The target was the putative divalent ion tolerance protein CutA from Nitrobacteraceae.

Target sequence: MADDVCIVMTTVTTPEQAKALARAVVDARLAACAQTLPISSCYRWEGKVVEDGEQMILFKTRTDQFAVLEVLLLELHPYDTPEIIRLPVDGVGEKYRAWLMGEVG

Starting nanobody, numbered sequentially along the chain: QVQLQESGGGLVQAGGSLRLSCTTSGFTGPIKELSWFRQAPGEEREFVGAIGVGLGLTDYADSVKGRFTISRDNAKNTFYLQMNSLKTEDTAVYYCAKADGPKAGHSVEHIAYWGQGTQVTVSS

The two are predicted to dock like this:
């Protein structure tokens, strides 16, 4: 059972922002791991379809830490309305789960 | 009423320096990012730089990197643009600006609040 593990994702504009936000969250022990990747976004904005490059950050963390993590993200994030999405984890490797649970909290 | 007010513009010789201020008031929540834009005569507004309050990170347009520095005074709700090694090409009206919603204030279309602007004129 992996329902005590989740992935929390957010997006920022620049690689520098992604690195700094990832570091802050891991240093606070609110995620065991933060992984970043460049993405292309397509979305509707003010009646038009817009395309942007962004940085996605995936935080591997405990489900019971989401509320605290969200508070920190809202404090640090450069956007007024940041994307903060929790994804449930259906399965996780046993050794990785044990490590993750020990590094968060 | 939400307001951004710039000050500190003026006339300066090339190679000189100016510091602009942006005072913020009337926002119901903390300012997360403050941006600077400029507009030369006959041109569109262009991004100059931004500072994110939470992480303290700055970003700058290539044309001003190494010459301009954005900073903040937490106690006074004031942001600064320090402009050094000014060039005649830096002549413009300078605006402080704040985005709203789910995107950064690095492009004009995401800016929700503009200041009135302050003129900077760099003479040769």

Every structure and effect described here came from computation, and none was measured experimentally.

## Position 57

Let's begin in the nanobody's CDR2, with arginine in place of Leu57. The leucine rested against Gln17 and Ala20 on a target helix. Predicted affinity decreased sharply, and the starting design remained the parent sequence. The variant could not be placed on the target with confidence, so we had no new contacts to inspect. Perhaps a long, charged side chain suited this patch less well than a compact, nonpolar one.

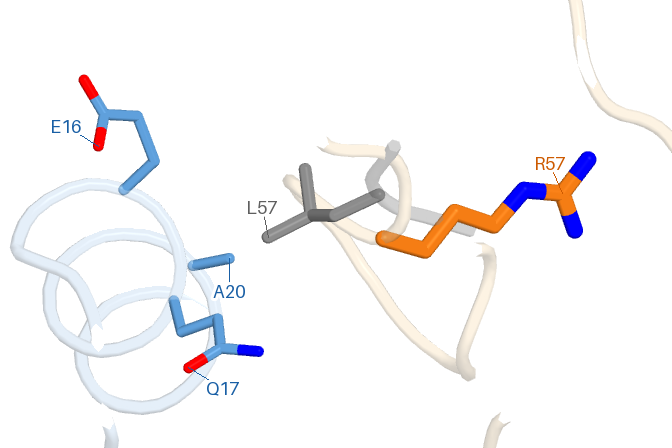
Arginine in place of Leu57 near target Glu16, Gln17 and Ala20, with the old side chain gray, the new one orange and target residues blue. Only one of the repeated predictions is pictured each time, with dashes for its possible hydrogen bonds; some don't hold up in repeat predictions, and the text doesn't count them.

## Position 107

Over in CDR3 came arginine in place of Ser107, which had no lasting contact with the target. This swap was predicted to be beneficial and was carried forward. Arg107 lay against target Asp52 and formed a salt bridge with it, probably because it had the reach and charge that serine lacked. Elsewhere, binder Lys32 gained a hydrogen bond to the backbone of target Tyr79, while binder Lys103 and Ala104 met target Trp45 and Thr13, respectively.

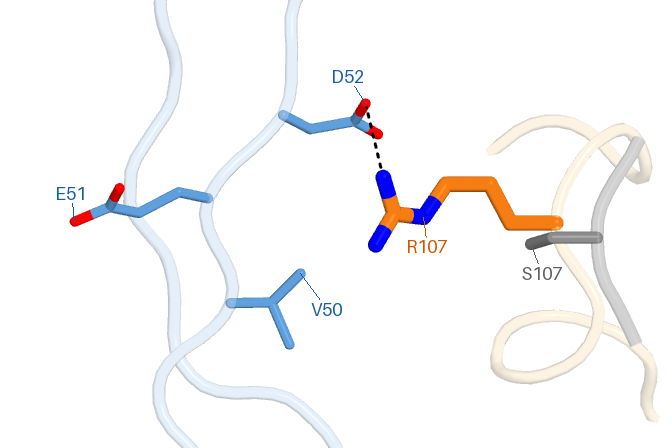
Arginine in place of Ser107, beside target Val50, Glu51 and Asp52.

## Position 104

Next was glycine in place of Ala104, a CDR3 residue that sat against target Thr13 and Tyr79. Predicted binding was greatly improved, and the glycine joined the parent sequence.

Notice that Gly104 itself only grazed those residues. The gains appeared elsewhere: binder Glu33 hydrogen-bonded to target Gln17, binder His106 met target Thr14, and binder Arg107 bonded to the backbone of target Glu51. Losing the methyl group may have given the loop the room or backbone freedom to settle more favorably.

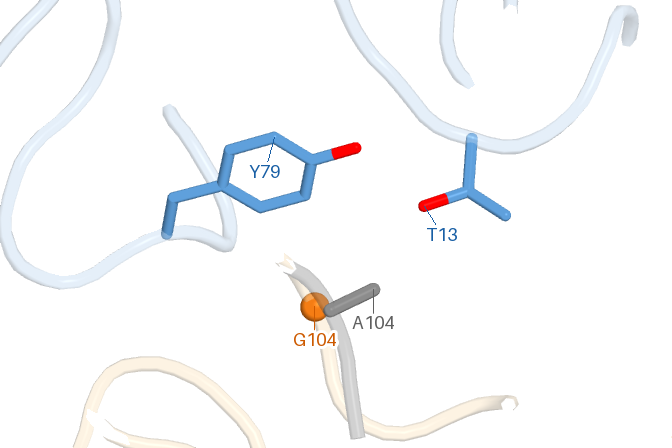
Glycine in place of Ala104, with target Thr13 and Tyr79.

## Position 101

What about histidine in place of Gly101? This CDR3 glycine made backbone-to-backbone hydrogen bonds with Asp80 and Thr81 in a target loop. The swap was predicted to be strongly deleterious and was dropped. His101 leaned on target Trp45, but the backbone bonds were gone. Most likely, making room for a side chain kept the two main chains from pairing closely.

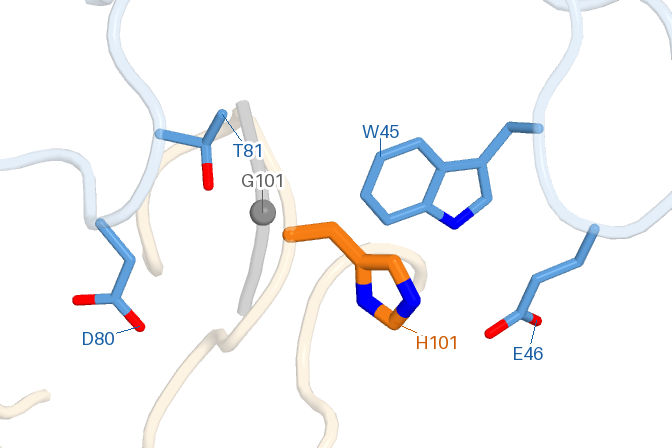
Histidine in place of Gly101, among target Trp45, Glu46, Asp80 and Thr81.

## Position 103

The following variant had arginine in place of Lys103, in CDR3. The lysine lay along target Tyr43 and Trp45 and formed a salt bridge with target Glu54. Predicted binding was essentially unchanged, so lysine stayed. Arginine preserved those contacts and added a hydrogen bond to Tyr43, without evident benefit. Either residue apparently supplied a long stem for the aromatic rings and a positive tip for the acid.

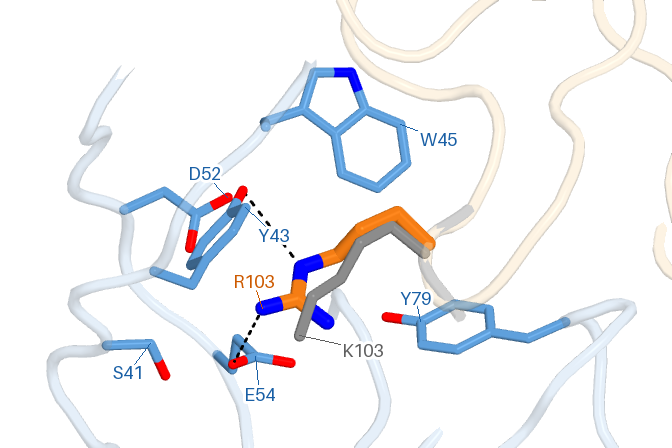
Arginine in place of Lys103, with target residues including Tyr43, Trp45 and Glu54.

## Position 57 again

Arginine in place of Leu57 then came up in the updated parent sequence, where the leucine contacted target Glu16 and Gln17. The swap was expected to reduce affinity and was not kept. Arg57 touched Glu16 without forming a salt bridge and lost Gln17, while binder His106 lost target Thr14. A nearby opposite charge was seemingly not enough to make up for leucine's fit.

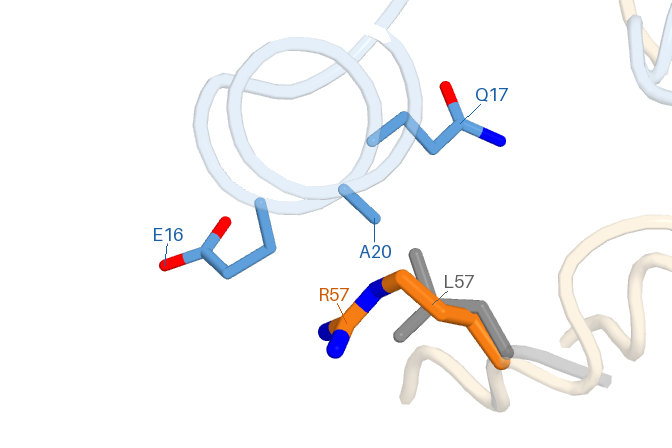
Arginine in place of Leu57, alongside target Glu16, Gln17 and Ala20.

## Positions 54 and 101

Now consider a pair: glutamate in place of Gly54 in CDR2, and alanine in place of Gly101. Gly54 brushed target Glu75 and Leu76, while Gly101 bonded to the backbone of target Asp80 and Thr81. Predicted affinity decreased steeply, leaving the parent sequence as it was.

Glu54 contacted Leu76 but brought its negative charge close to Glu75. Ala101 lost the backbone bonds, and binder Glu33 came away from target Pro78. Charge repulsion and lost backbone pairing were both plausible causes, and this variant could not separate them.

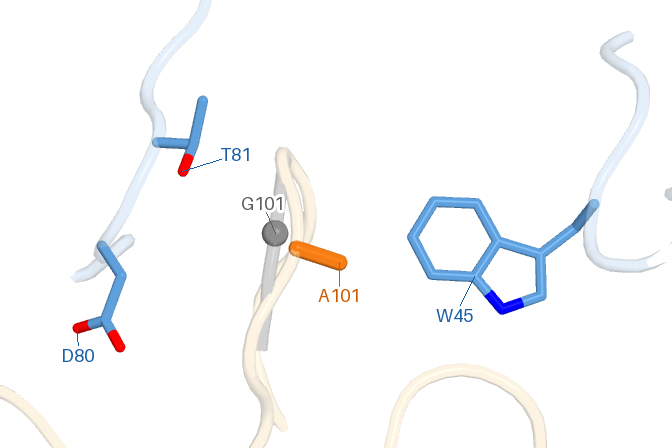
Alanine in place of Gly101, near target Trp45, Asp80 and Thr81.

## Positions 100 and 109

Within CDR3, glutamate in place of Asp100 came together with tyrosine in place of Glu109. Asp100 sat near the like charge of target Asp80, and Glu109 made a backbone hydrogen bond to target Trp45. Predicted affinity increased, and both swaps entered the parent sequence.

Glu100 only skimmed Trp45 and Asp80, possibly easing repulsion. Tyr109 kept the backbone bond, lay against target Val50 and hydrogen-bonded to target Asp52. Binder Arg107 moved its hydrogen bond from the backbone of target Glu51 to that of Gly53, and binder Lys32 lost its bond to target Tyr79. Either swap, or both, could have supplied the gain.

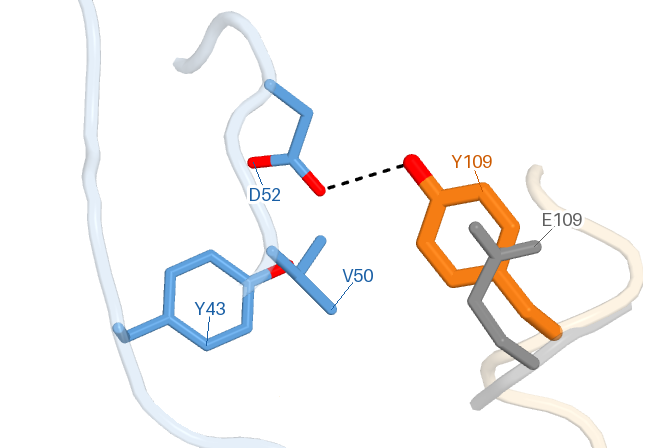
Tyrosine in place of Glu109, with target Tyr43, Val50 and Asp52.

## Positions 57 and 106

Another variant carried tryptophan in place of Leu57 and, in CDR3, threonine in place of His106. The leucine touched target Glu16 and Gln17, and the histidine touched target Thr13 and Thr14. Predicted binding was reduced, and neither swap was kept.

Trp57 spread across target Gln17, Ala20 and Pro78, and binder Leu55 reached target Ala24, but Thr106 made only glancing contacts. The shorter residue at 106 may have cost useful packing, though the bulky tryptophan could also have been responsible.

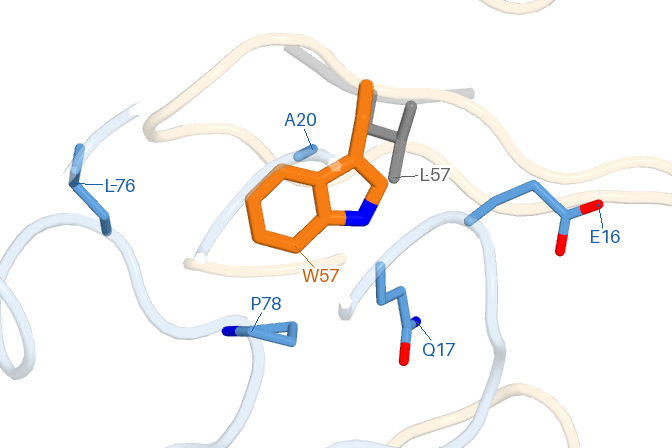
Tryptophan in place of Leu57, among target Glu16, Gln17, Ala20, Leu76 and Pro78.

## Position 59

Take tyrosine in place of Asp59, a CDR2 residue whose negative charge lay near target Glu16. This swap was expected to reduce affinity substantially, and the aspartate stayed. Tyr59 hydrogen-bonded to target Gln17, but binder His106 lost target Thr14 and binder Tyr109 lost target Val50. The large ring may have disturbed how CDR3 was seated, outweighing any relief from repulsion.

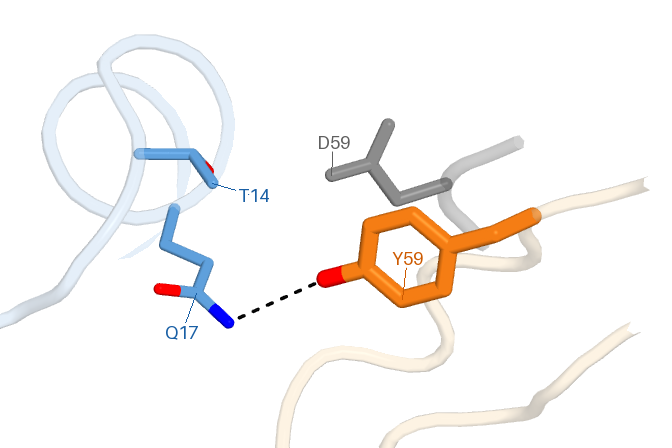
Tyrosine in place of Asp59, beside target Thr14 and Gln17.

## Positions 107 and 109

Then came serine in place of Arg107 and glutamate in place of Tyr109, restoring the starting residues there. The arginine had engaged target Asp52 and Gly53, and the tyrosine target Trp45, Val50 and Asp52. The pair was predicted to be deleterious and was set aside.

Of those contacts, only the backbone bond to Trp45 survived, and binder Glu100 now lay near the like charge of target Asp80. This suggested that the hold on the target strand around Asp52 mattered, without telling us each residue's share.

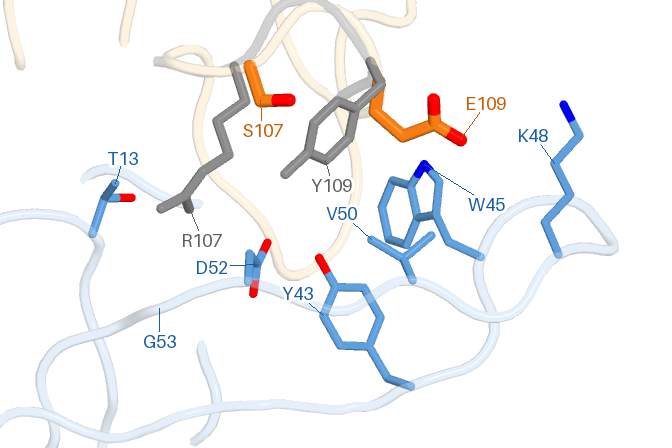
Serine in place of Arg107 and glutamate in place of Tyr109, with target residues including Trp45, Val50, Asp52 and Gly53.

## Positions 101 and 109

Here we had tyrosine in place of Gly101 and valine in place of Tyr109. The glycine paired with the backbone of target Asp80 and Thr81, while Tyr109 contacted target Trp45, Val50 and Asp52. A large decrease in predicted affinity followed, and the parent sequence stood.

Tyr101 scarcely reached Asp80, Val109 made no persistent contact, and binder Lys103 lost target Trp45. Binder Lys32 picked up contacts with target Glu75 and Asp80, but these apparently could not offset the loosening at both swapped positions.

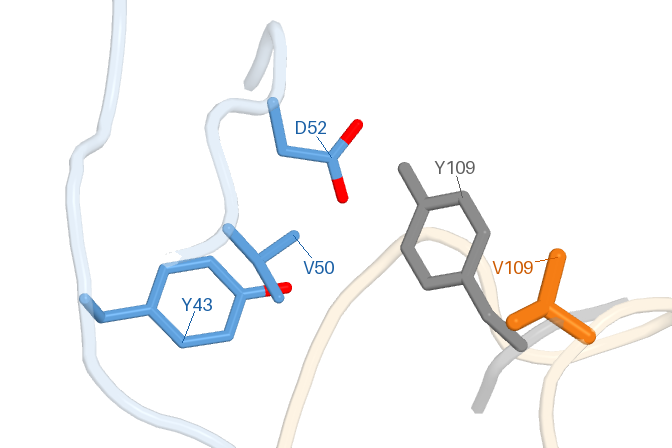
Valine in place of Tyr109, near target Tyr43, Val50 and Asp52.

## Positions 103 and 109

The next variant combined aspartate in place of Lys103 with phenylalanine in place of Tyr109. On the target, the lysine had engaged Tyr43, Trp45 and Glu54, and the tyrosine Trp45, Val50 and Asp52. Predicted binding was greatly reduced, and both swaps were dropped.

Asp103 lost the aromatic contacts and salt bridge, and faced the negative charges of Asp52 and Glu54. Phe109 retained most of tyrosine's contacts, though not the hydrogen bond to Asp52. Charge reversal looked the likelier cause, but it was not tested alone.

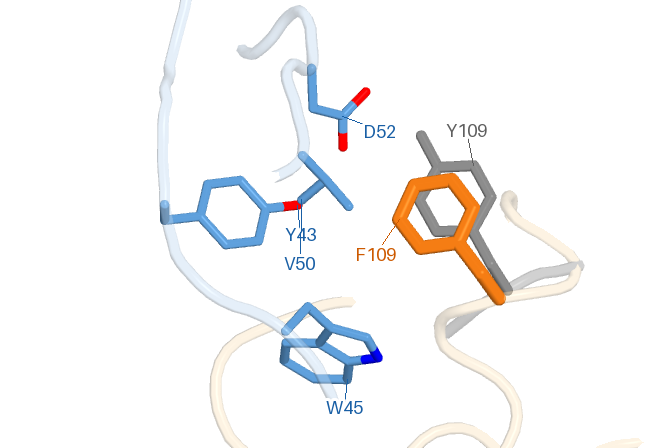
Phenylalanine in place of Tyr109, with target Tyr43, Trp45, Val50 and Asp52.

## Positions 33 and 101

Turning to CDR1, arginine in place of Glu33 was paired with lysine in place of Gly101 in CDR3. Glu33 hydrogen-bonded to target Gln17 and touched target Pro78, while Gly101 held the backbone of target Asp80 and Thr81. Together the swaps were predicted to be highly deleterious, and neither was retained.

The nanobody shifted on the target. Arg33 found no stable partner, and binder His106 left target Thr13 and Thr14. Lys101 contacted target Thr13 and Tyr79 and still bonded to Asp80, but no longer to Thr81. Either long, positive side chain might have forced the shift.

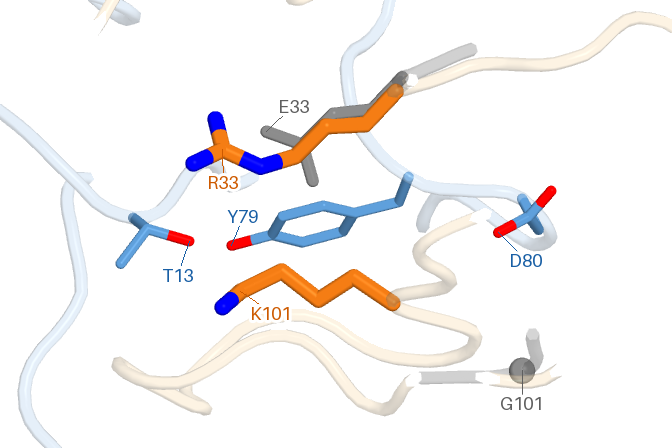
Arginine in place of Glu33 and lysine in place of Gly101, with the old binder overlaid on the new pose near target Thr13, Tyr79 and Asp80.

## Positions 105 and 106

Two CDR3 neighbors changed together, with proline in place of Gly105 and arginine in place of His106. The glycine had no consistent target contact, and the histidine rested on target Thr13 and Thr14. Predicted affinity decreased markedly, so the parent sequence was retained.

Pro105 found no regular partner either, and Arg106 kept only Thr13. Binder Gly101 and Arg107 lost their bonds to the backbone of target Asp80 and Gly53, respectively. Proline's rigidity may have reshaped the loop, although the arginine could have contributed.

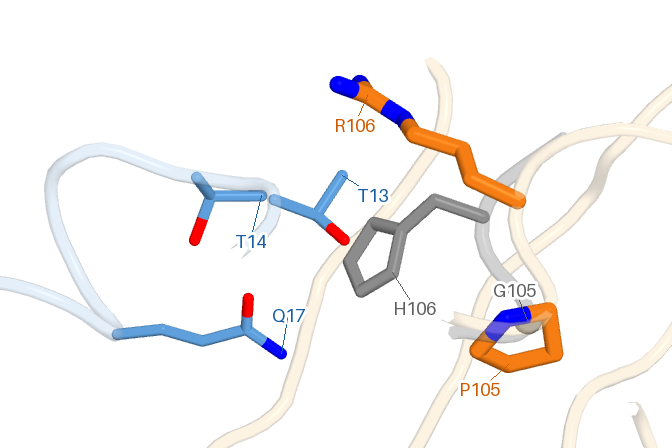
Proline in place of Gly105 and arginine in place of His106, beside target Thr13, Thr14 and Gln17.

## Position 55

Back in CDR2, we had aspartate in place of Leu55, which nestled against Ala20, Leu21 and Leu76 on the target's helices. The swap was expected to reduce affinity and was not adopted. Asp55 made no sustained contact, presumably because a short, charged side chain preferred water to this hydrophobic patch.

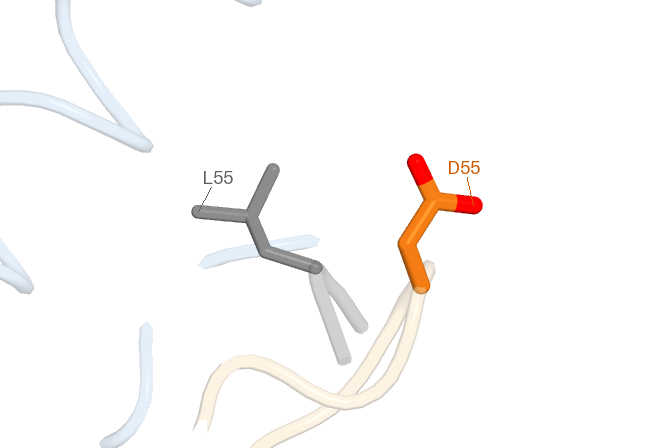
Aspartate in place of Leu55, with the old binder overlaid on the new pose.

## What the predictions favored

The best design overall was the variant that emerged from the swaps at 100 and 109. It carried glutamate in place of Asp100, glycine in place of Ala104, arginine in place of Ser107 and tyrosine in place of Glu109. Its predicted binding was greatly improved over the start, and its interface was modelled with confidence.

Final sequence: QVQLQESGGGLVQAGGSLRLSCTTSGFTGPIKELSWFRQAPGEEREFVGAIGVGLGLTDYADSVKGRFTISRDNAKNTFYLQMNSLKTEDTAVYYCAKAEGPKGGHRVYHIAYWGQGTQVTVSS

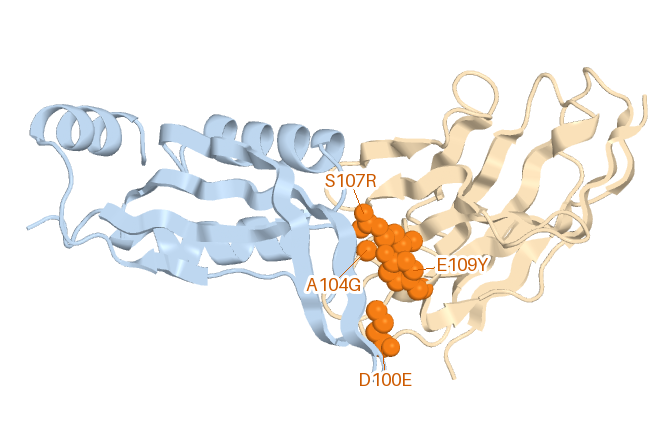
The whole final complex, with the target pale blue, the binder pale orange and the side chains that differ from the start as orange spheres.

So what did this target want from a binder? The predictions favored a CDR3 with long, positive side chains facing the target's acidic strand: lysine or arginine at 103 for Glu54, and arginine at 107 for Asp52. They favored glycine at 101, pairing with the backbone of target Asp80 and Thr81, and glycine over alanine at 104. Glu100 and Tyr109 were favored as a pair. Binder Pro102 and His110 also contacted target Trp45, and binder Lys32 and Lys98 held the target stretch from Leu74 to Asp80, though these positions were never varied.

In CDR2, the predictions favored leucines at 55 and 57 against the target's helical surface, and argued against aspartate at 55, arginine at 57 and tyrosine at 59. Paired swaps suggested, less firmly, keeping the binder's Glu33, Gly105 and His106 and avoiding acids at 54 and 103. The most consistent warning concerned binder Gly101: every variant that put a side chain there had far lower predicted affinity.